# Side-chain replacements in an antibody Fv modelled against a bacterial heavy metal-binding protein

Target, a bacterial heavy metal-binding protein: MITLNVVGMTCNHCVHSVTTALQAVAGVENVSVNLQDGRARVDGKADPQALVRAVEGEGYKAKVLESR

Starting Fv, numbered sequentially along each chain: VH: EVQLVESGGGLVQPGGSLRLSCAASGFTSDNSFVHWVRQAPGKGLEWVASIFLLVSVTSYADSVKGRFTISADTSKNTAYLQMNSLRAEDTAVYYCAREPDSSDSDSDGDYAMAYWGQGTLVTVSS VL: DIQMTQSPSSLSASVGDRVTITCRASQSIHKFLAWYQQKPGKAPKLLIYSASSLQSGVPSRFSGSRSGTDFTLTISSLQPEDFATYYCQQYVSIIETFGQGTKVEIK

All structures and effects described here were computed, and none came from a binding measurement.

## 1. VH position 57

Replacing VH valine 57 with serine was predicted to improve binding greatly. This CDR-H2 valine had rested against target Glu56, whereas serine hydrogen-bonded to it, probably because a hydroxyl suits a carboxylate better than methyl groups do. VH Phe33 also gained contact with target Lys63, and VH Phe52 with target Ala62. The mutant became the parent sequence.

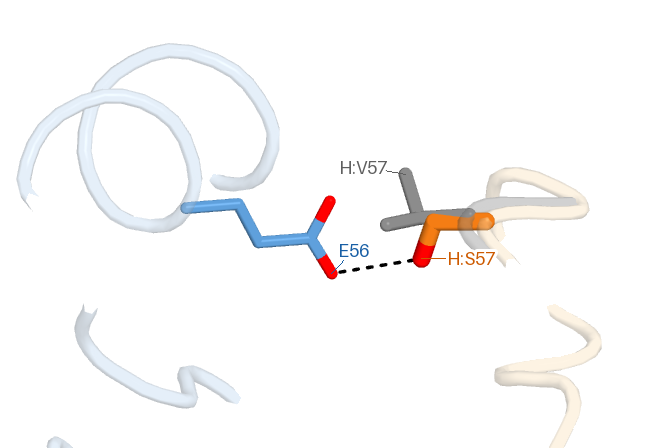
VH valine 57 to serine beside target Glu56, with the old side chain gray, the new one orange and target residues blue. Here and below, any dashes link polar atoms that lie close in one sampled model; only those that persist from model to model count as bonds in the text.

## 2. VH position 99

The mutant carrying VH glutamate 99 to glycine underperformed in silico and was dropped. The CDR-H3 glutamate had formed a salt bridge with target Lys63, which glycine could not supply. A backbone hydrogen bond from VH Asp110 to that lysine also disappeared. Lost charge pairing, perhaps with a looser loop, was the likely cause.

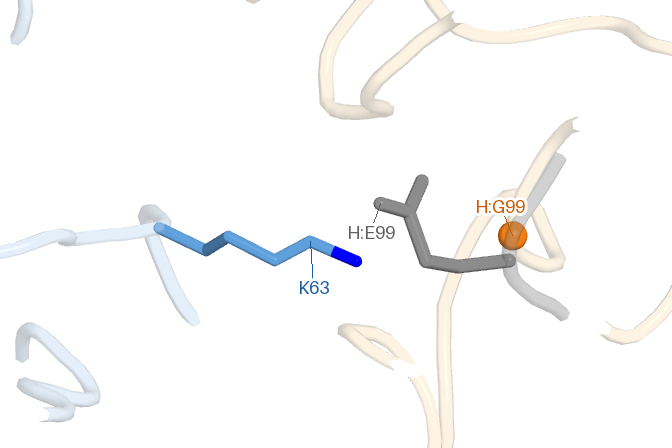
VH glutamate 99 to glycine, with target Lys63.

## 3. VH position 104 and VL position 32

Together, VH aspartate 104 to tyrosine and VL phenylalanine 32 to tyrosine were predicted to be helpful, and both entered the parent sequence. In CDR-H3, aspartate had only grazed target Glu66 and Ser67. Tyrosine lay against target Thr3 and Leu65 and made a backbone-to-backbone hydrogen bond with Glu66. In CDR-L1, either ring contacted target Val7. Removing a negative charge near Glu66 may have helped, but the effects of the two replacements could not be separated.

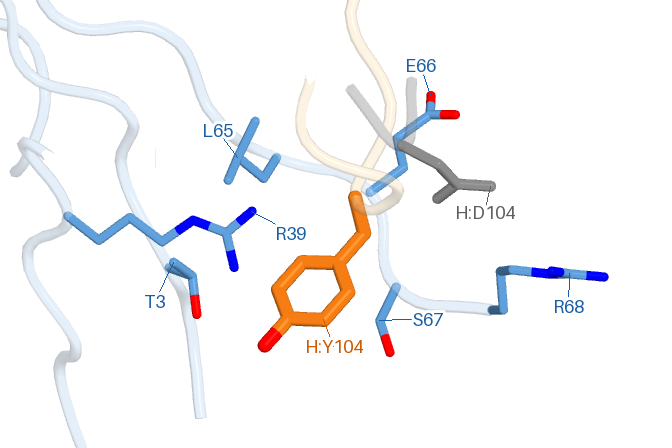
VH aspartate 104 to tyrosine, with target residues including Thr3, Leu65, Glu66 and Ser67.

## 4. VL position 91

Changing VL tyrosine 91 to asparagine was predicted to impair binding severely and was rejected. This CDR-L3 position kept its backbone hydrogen bond to target Lys61, while VH Tyr104 lost contact with target Thr3 and Leu65. The local contacts did not explain the penalty; the ring may have supported the surrounding loops.

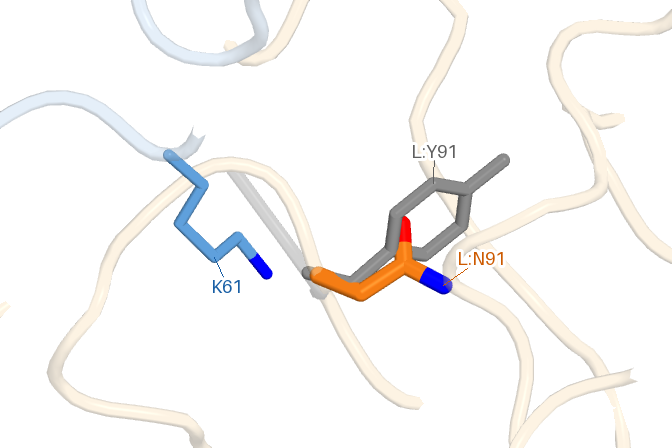
VL tyrosine 91 to asparagine, with target Lys61.

## 5. VH position 111

VH tyrosine 111 to valine was predicted to be harmful and was not kept. The CDR-H3 tyrosine had lain against target Val7, Lys61 and Lys63 and hydrogen-bonded to the backbone of Asn5, Ala62 and Lys63. Valine, apparently too short, made no lasting contact. VH Pro100 gained a backbone hydrogen bond to target Lys63 as VH Asp110 lost its own, and VH Tyr104 left target Thr3 and Leu65.

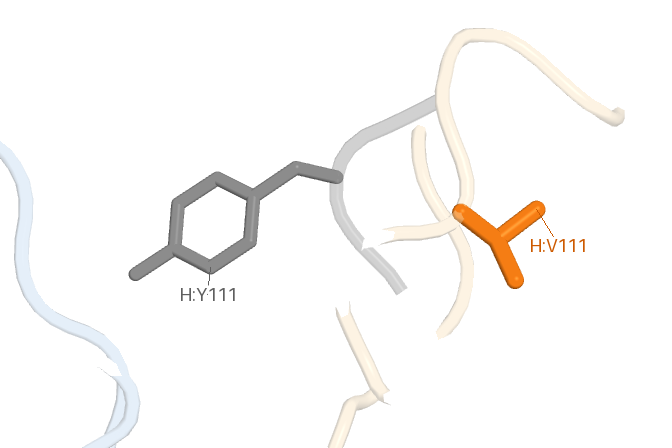
VH tyrosine 111 to valine, with the old binder laid onto the new pose and no target residue near enough to draw.

## 6. VL position 92

With VL valine 92 changed to asparagine, the mutant outperformed the parent sequence in silico and succeeded it. Both side chains sat against target Gly8. VL Ser28 gained contact with target Thr10, while VH Tyr104 lost Thr3 and Leu65. An amide may have suited the exposed backbone of the Gly8 loop, although no new hydrogen bond confirmed this.

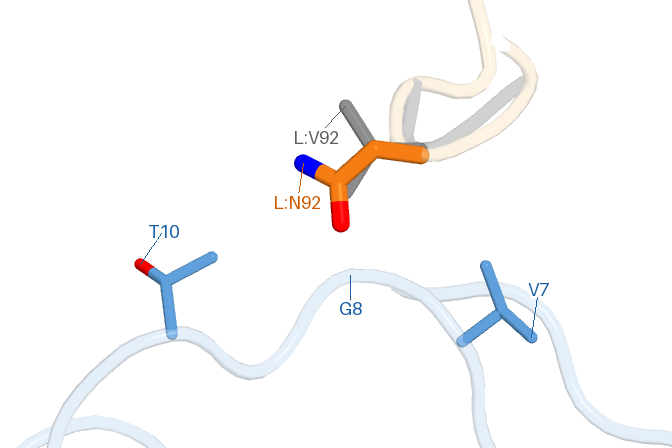
VL valine 92 to asparagine, with target Val7, Gly8 and Thr10.

## 7. VH position 111

Replacement of VH tyrosine 111 with phenylalanine was predicted to be harmless, but offered no gain and was not adopted. The hydrogen bonds to the target backbone vanished, yet the ring covered target Asn5, Val7, Lys61, Ala62 and Lys63. Set beside the valine result, this suggested that the ring mattered more than the hydroxyl.

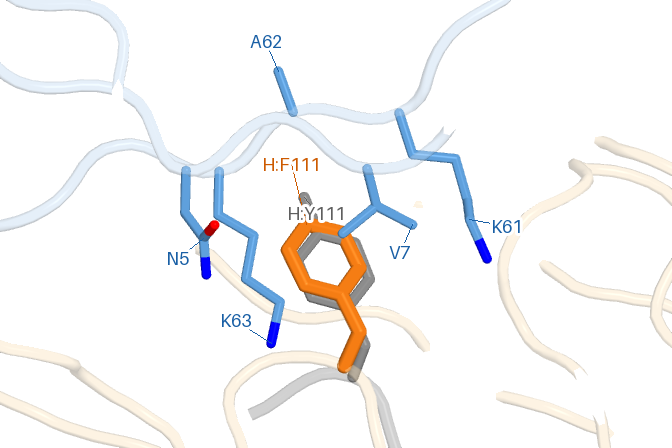
VH tyrosine 111 to phenylalanine, with target Asn5, Val7, Lys61, Ala62 and Lys63.

## 8. VH position 55

The VH valine 55 to histidine mutant underperformed badly in silico and was discarded. In CDR-H2, valine had fitted against Gln49, Val52 and Arg53 of the target helix, and histidine lost Gln49. VH Phe52 also parted from target Val52 and Ala62, and VH Phe33 from Lys63. The larger, more polar ring probably disturbed a close fit.

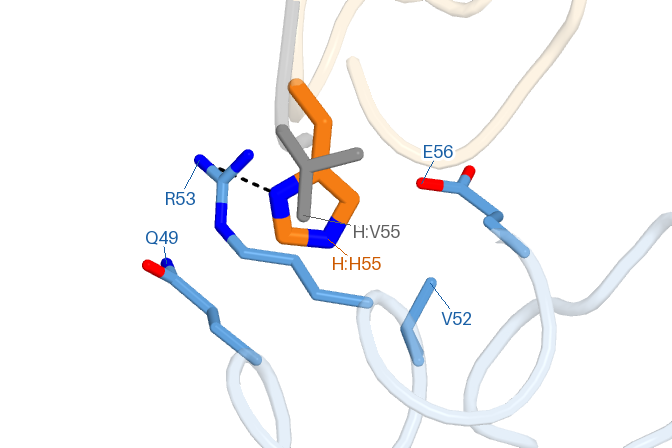
VH valine 55 to histidine, with target Gln49, Val52, Arg53 and Glu56.

## 9. VH position 107

VH serine 107 to glutamine left predicted binding essentially unchanged, so the parent sequence stood. This CDR-H3 serine had only brushed target Asn5 and Arg39, and glutamine found no lasting partner. VH Tyr104 gained contact with target Arg68, without evident benefit.

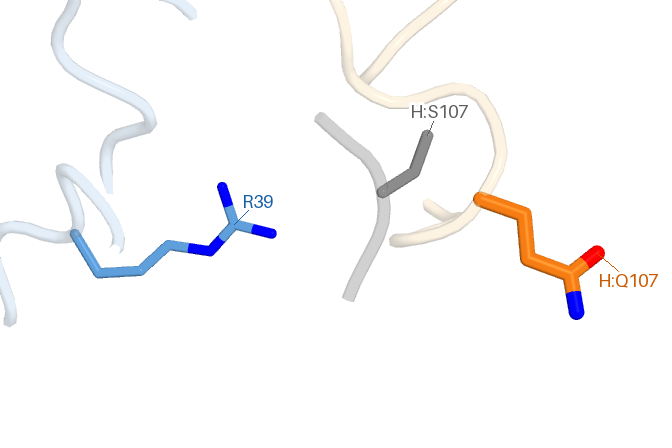
VH serine 107 to glutamine, with target Arg39.

## 10. VH position 111

Changing VH tyrosine 111 to histidine was predicted to be very harmful and was rejected. Histidine hydrogen-bonded to target Asn5 and still touched Val7 and Lys63, but lost Lys61 and the bonds to the backbone of Ala62 and Lys63. VL Ser93 also lost its backbone hydrogen bond to target Lys61. Since phenylalanine was tolerated, the smaller size and greater polarity of histidine seemed responsible.

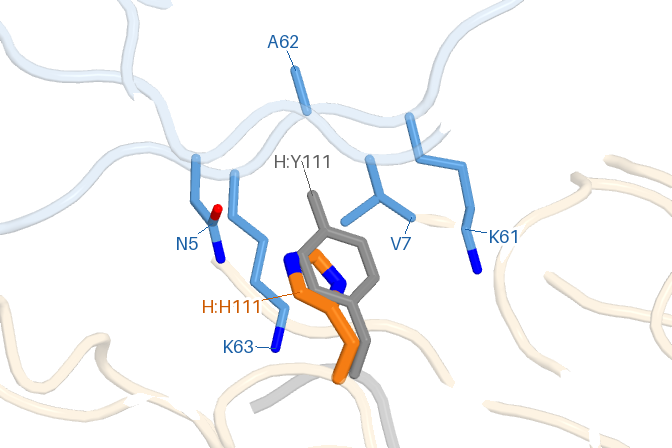
VH tyrosine 111 to histidine, with target Asn5, Val7, Lys61, Ala62 and Lys63.

## 11. VH positions 103 and 111

Combining VH serine 103 to tyrosine with VH tyrosine 111 to phenylalanine had a neutral effect in silico, and neither was retained. Serine had scarcely reached target Glu66, whereas Tyr103 leaned on target Leu65. Phe111 behaved as it had alone, and VH Asn31 lost contact with target Lys63. The added hydrophobic contact thus appeared to bring no net gain.

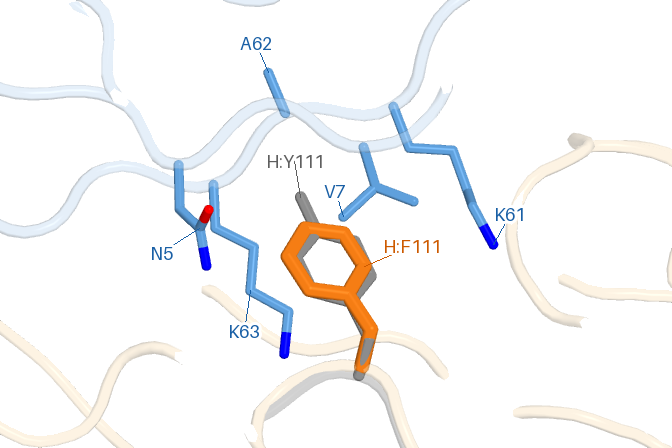
VH tyrosine 111 to phenylalanine in the double mutant, with target Asn5, Val7, Lys61, Ala62 and Lys63.

## 12. VH position 104

VH tyrosine 104 to leucine was predicted neither to improve nor to impair binding, and tyrosine stayed. Its contact with target Glu66 was lost, and leucine made none that persisted. The ring therefore seemed dispensable in this parent sequence, consistent with its shifting partners in earlier mutants.

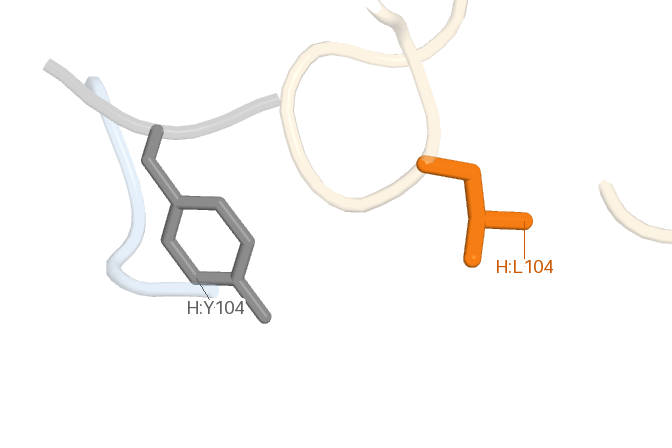
VH tyrosine 104 to leucine, with the old binder laid onto the new pose and no target residue within drawing range.

## 13. VL position 94

Replacing VL isoleucine 94 with glutamate was predicted to impair binding and was not carried forward. The CDR-L3 isoleucine had rested on target Lys61. Glutamate formed no salt bridge with it and only skimmed target Glu56 and Gly59. Lost nonpolar contact and repulsion from Glu56 may have outweighed new contacts from VH Gly109 to target Asn5 and from VH Tyr111 to Ala62.

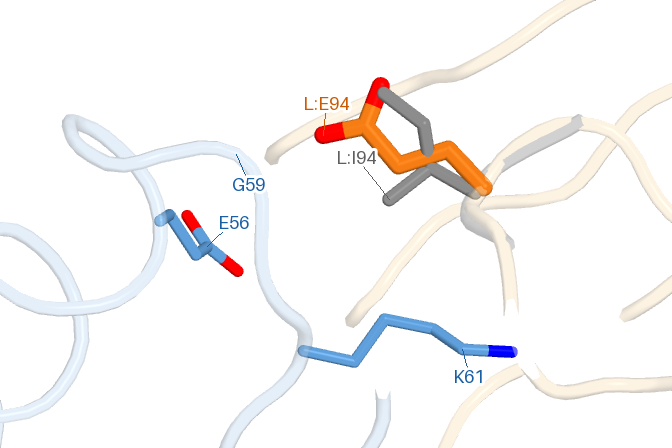
VL isoleucine 94 to glutamate, with target Glu56, Gly59 and Lys61.

## 14. VH position 31

The mutant with VH asparagine 31 changed to valine underperformed by a wide margin in silico and was dropped. The CDR-H1 asparagine had contacted target Lys63 and Val64 and hydrogen-bonded to the Val64 backbone. A valine side chain cannot make that bond, but the mutant could not be placed reliably on the target, so the explanation remained tentative.

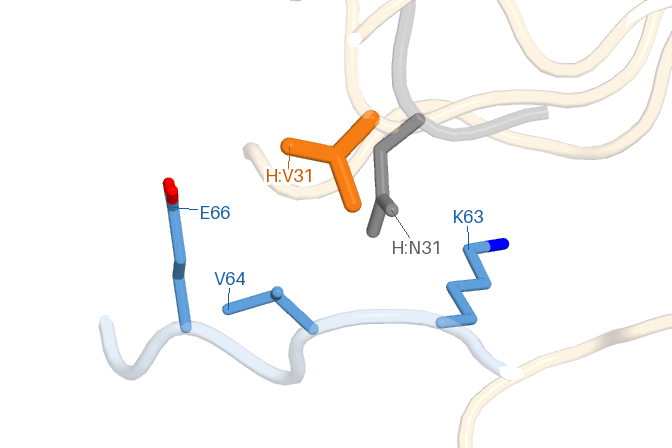
VH asparagine 31 to valine, with target Lys63, Val64 and Glu66.

## 15. VH position 33

VH phenylalanine 33 to glutamine was predicted to be harmless, though no better, and was set aside. The CDR-H1 ring had pressed against target Lys61 and Lys63, which glutamine hardly reached, and VH Phe52 lost target Ala62. CDR-H3 may have compensated: Tyr104 met target Thr3, and the backbones of Tyr104 and Ser107 hydrogen-bonded to target Arg39 and Asn5, respectively.

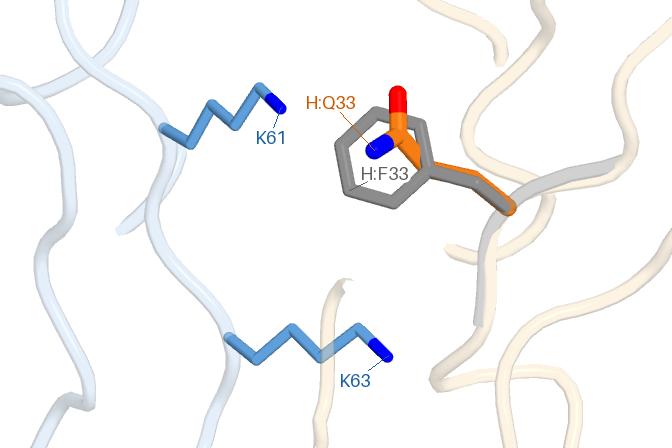
VH phenylalanine 33 to glutamine, with target Lys61 and Lys63.

## 16. VH position 108

Lengthening VH aspartate 108 to glutamate made no appreciable difference in silico, and the parent sequence was kept. This CDR-H3 aspartate had been in marginal contact with target Arg39, and the longer acid formed no salt bridge. VL Asn92 gained a hydrogen bond to the target Gly8 backbone, with no net effect.

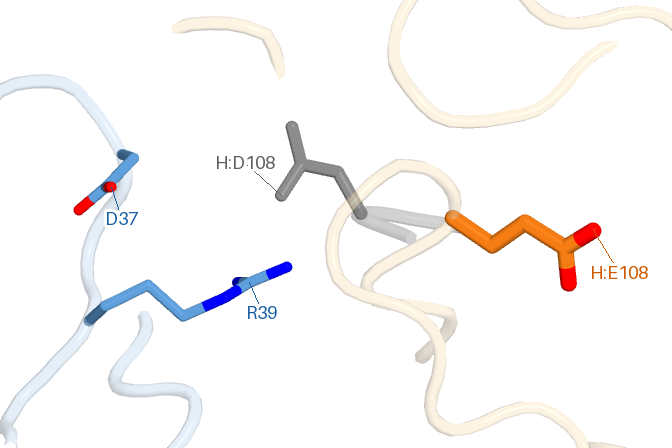
VH aspartate 108 to glutamate, with target Asp37 and Arg39.

## 17. VH positions 33 and 111

A mutant pairing VH phenylalanine 33 to tyrosine with VH tyrosine 111 to phenylalanine matched the parent sequence in silico and was not adopted. Tyr33 only lightly touched target Glu56, Lys61 and Lys63, while Phe111 again kept the ring contacts without the hydrogen bonds. VH Phe52 lost target Ala62, and VH Tyr104 reached Arg68. As with glutamine, close contact at position 33 appeared unnecessary.

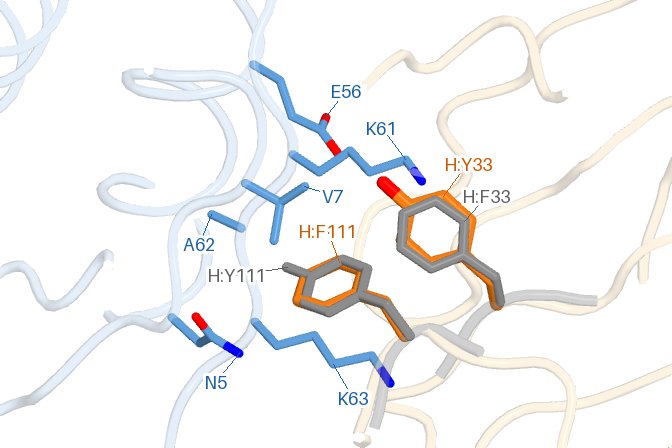
VH phenylalanine 33 to tyrosine and VH tyrosine 111 to phenylalanine, with target residues including Val7, Glu56, Lys61 and Lys63.

## 18. VH position 52 and VL position 92

VH phenylalanine 52 to tyrosine, combined with VL asparagine 92 to aspartate, was predicted to impair binding strongly, and both were rejected. In CDR-H2, Tyr52 kept target Val52 and Lys63, lost Ala62 and hydrogen-bonded to the Val64 backbone. VL Asp92 traded close contact with target Gly8 for a backbone-to-backbone hydrogen bond and touched Val7.

Elsewhere, VH Ser103 and Tyr104 gained target Lys63 and Arg68, respectively. However, hydrogen bonds from VH Tyr111 to target Ala62 and from VL Tyr91 to Lys61 were lost, as was the VL Ser28 contact with Thr10. Either the added hydroxyl or the new charge could have unsettled the interface.

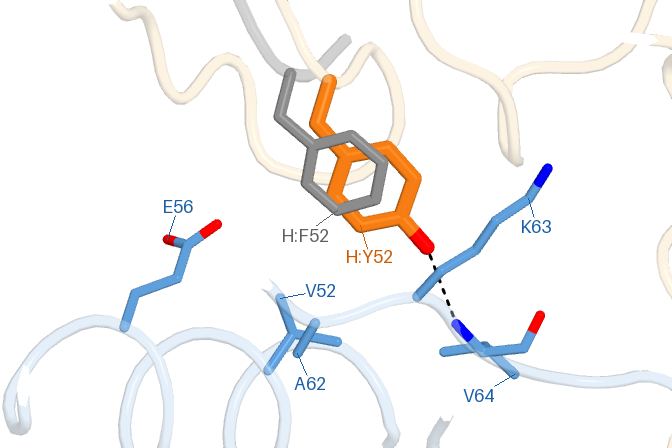
VH phenylalanine 52 to tyrosine, with target Val52, Glu56, Ala62, Lys63 and Val64.

## Final design and target preferences

The best design was mutant 6, which carried VH Ser57, VH Tyr104, VL Tyr32 and VL Asn92. It far outperformed the starting Fv in silico, and its interface was modelled with confidence.

Final Fv: VH: EVQLVESGGGLVQPGGSLRLSCAASGFTSDNSFVHWVRQAPGKGLEWVASIFLLVSSTSYADSVKGRFTISADTSKNTAYLQMNSLRAEDTAVYYCAREPDSSYSDSDGDYAMAYWGQGTLVTVSS VL: DIQMTQSPSSLSASVGDRVTITCRASQSIHKYLAWYQQKPGKAPKLLIYSASSLQSGVPSRFSGSRSGTDFTLTISSLQPEDFATYYCQQYNSIIETFGQGTKVEIK

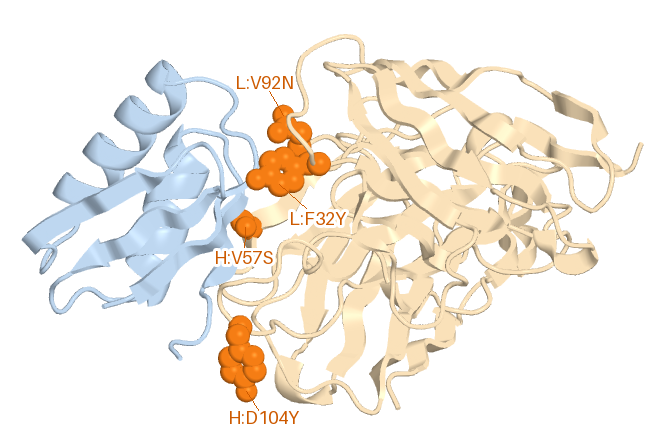
The whole final complex, with the target pale blue, the binder pale orange and side chains that differ from the start as orange spheres.

The predictions favored an interface centered on the target strand from Lys61 to Val64. Acidic side chains paired with its lysines: VH Glu99 with Lys63 and, untested by replacement, VL Glu96 with Lys61. Tyrosine or phenylalanine at VH 111 spanned this strand and target Asn5 and Val7. Asparagine at VH 31 bonded to the target Val64 backbone, and nonpolar VL Ile94 lay against Lys61.

Along the target helix, the predictions favored compact valine at VH 55 and a small hydrogen-bond donor, serine, at VH 57 facing Glu56. On the Gly8 side, they favored asparagine at VL 92 and tyrosine at VL 91. VH 33, 103, 104, 107 and 108 tolerated the later replacements without gain.

The changes to avoid, according to the predictions, were glycine at VH 99, valine or histidine at VH 111, histidine at VH 55, valine at VH 31, asparagine at VL 91, glutamate at VL 94, and VH Tyr52 combined with VL Asp92.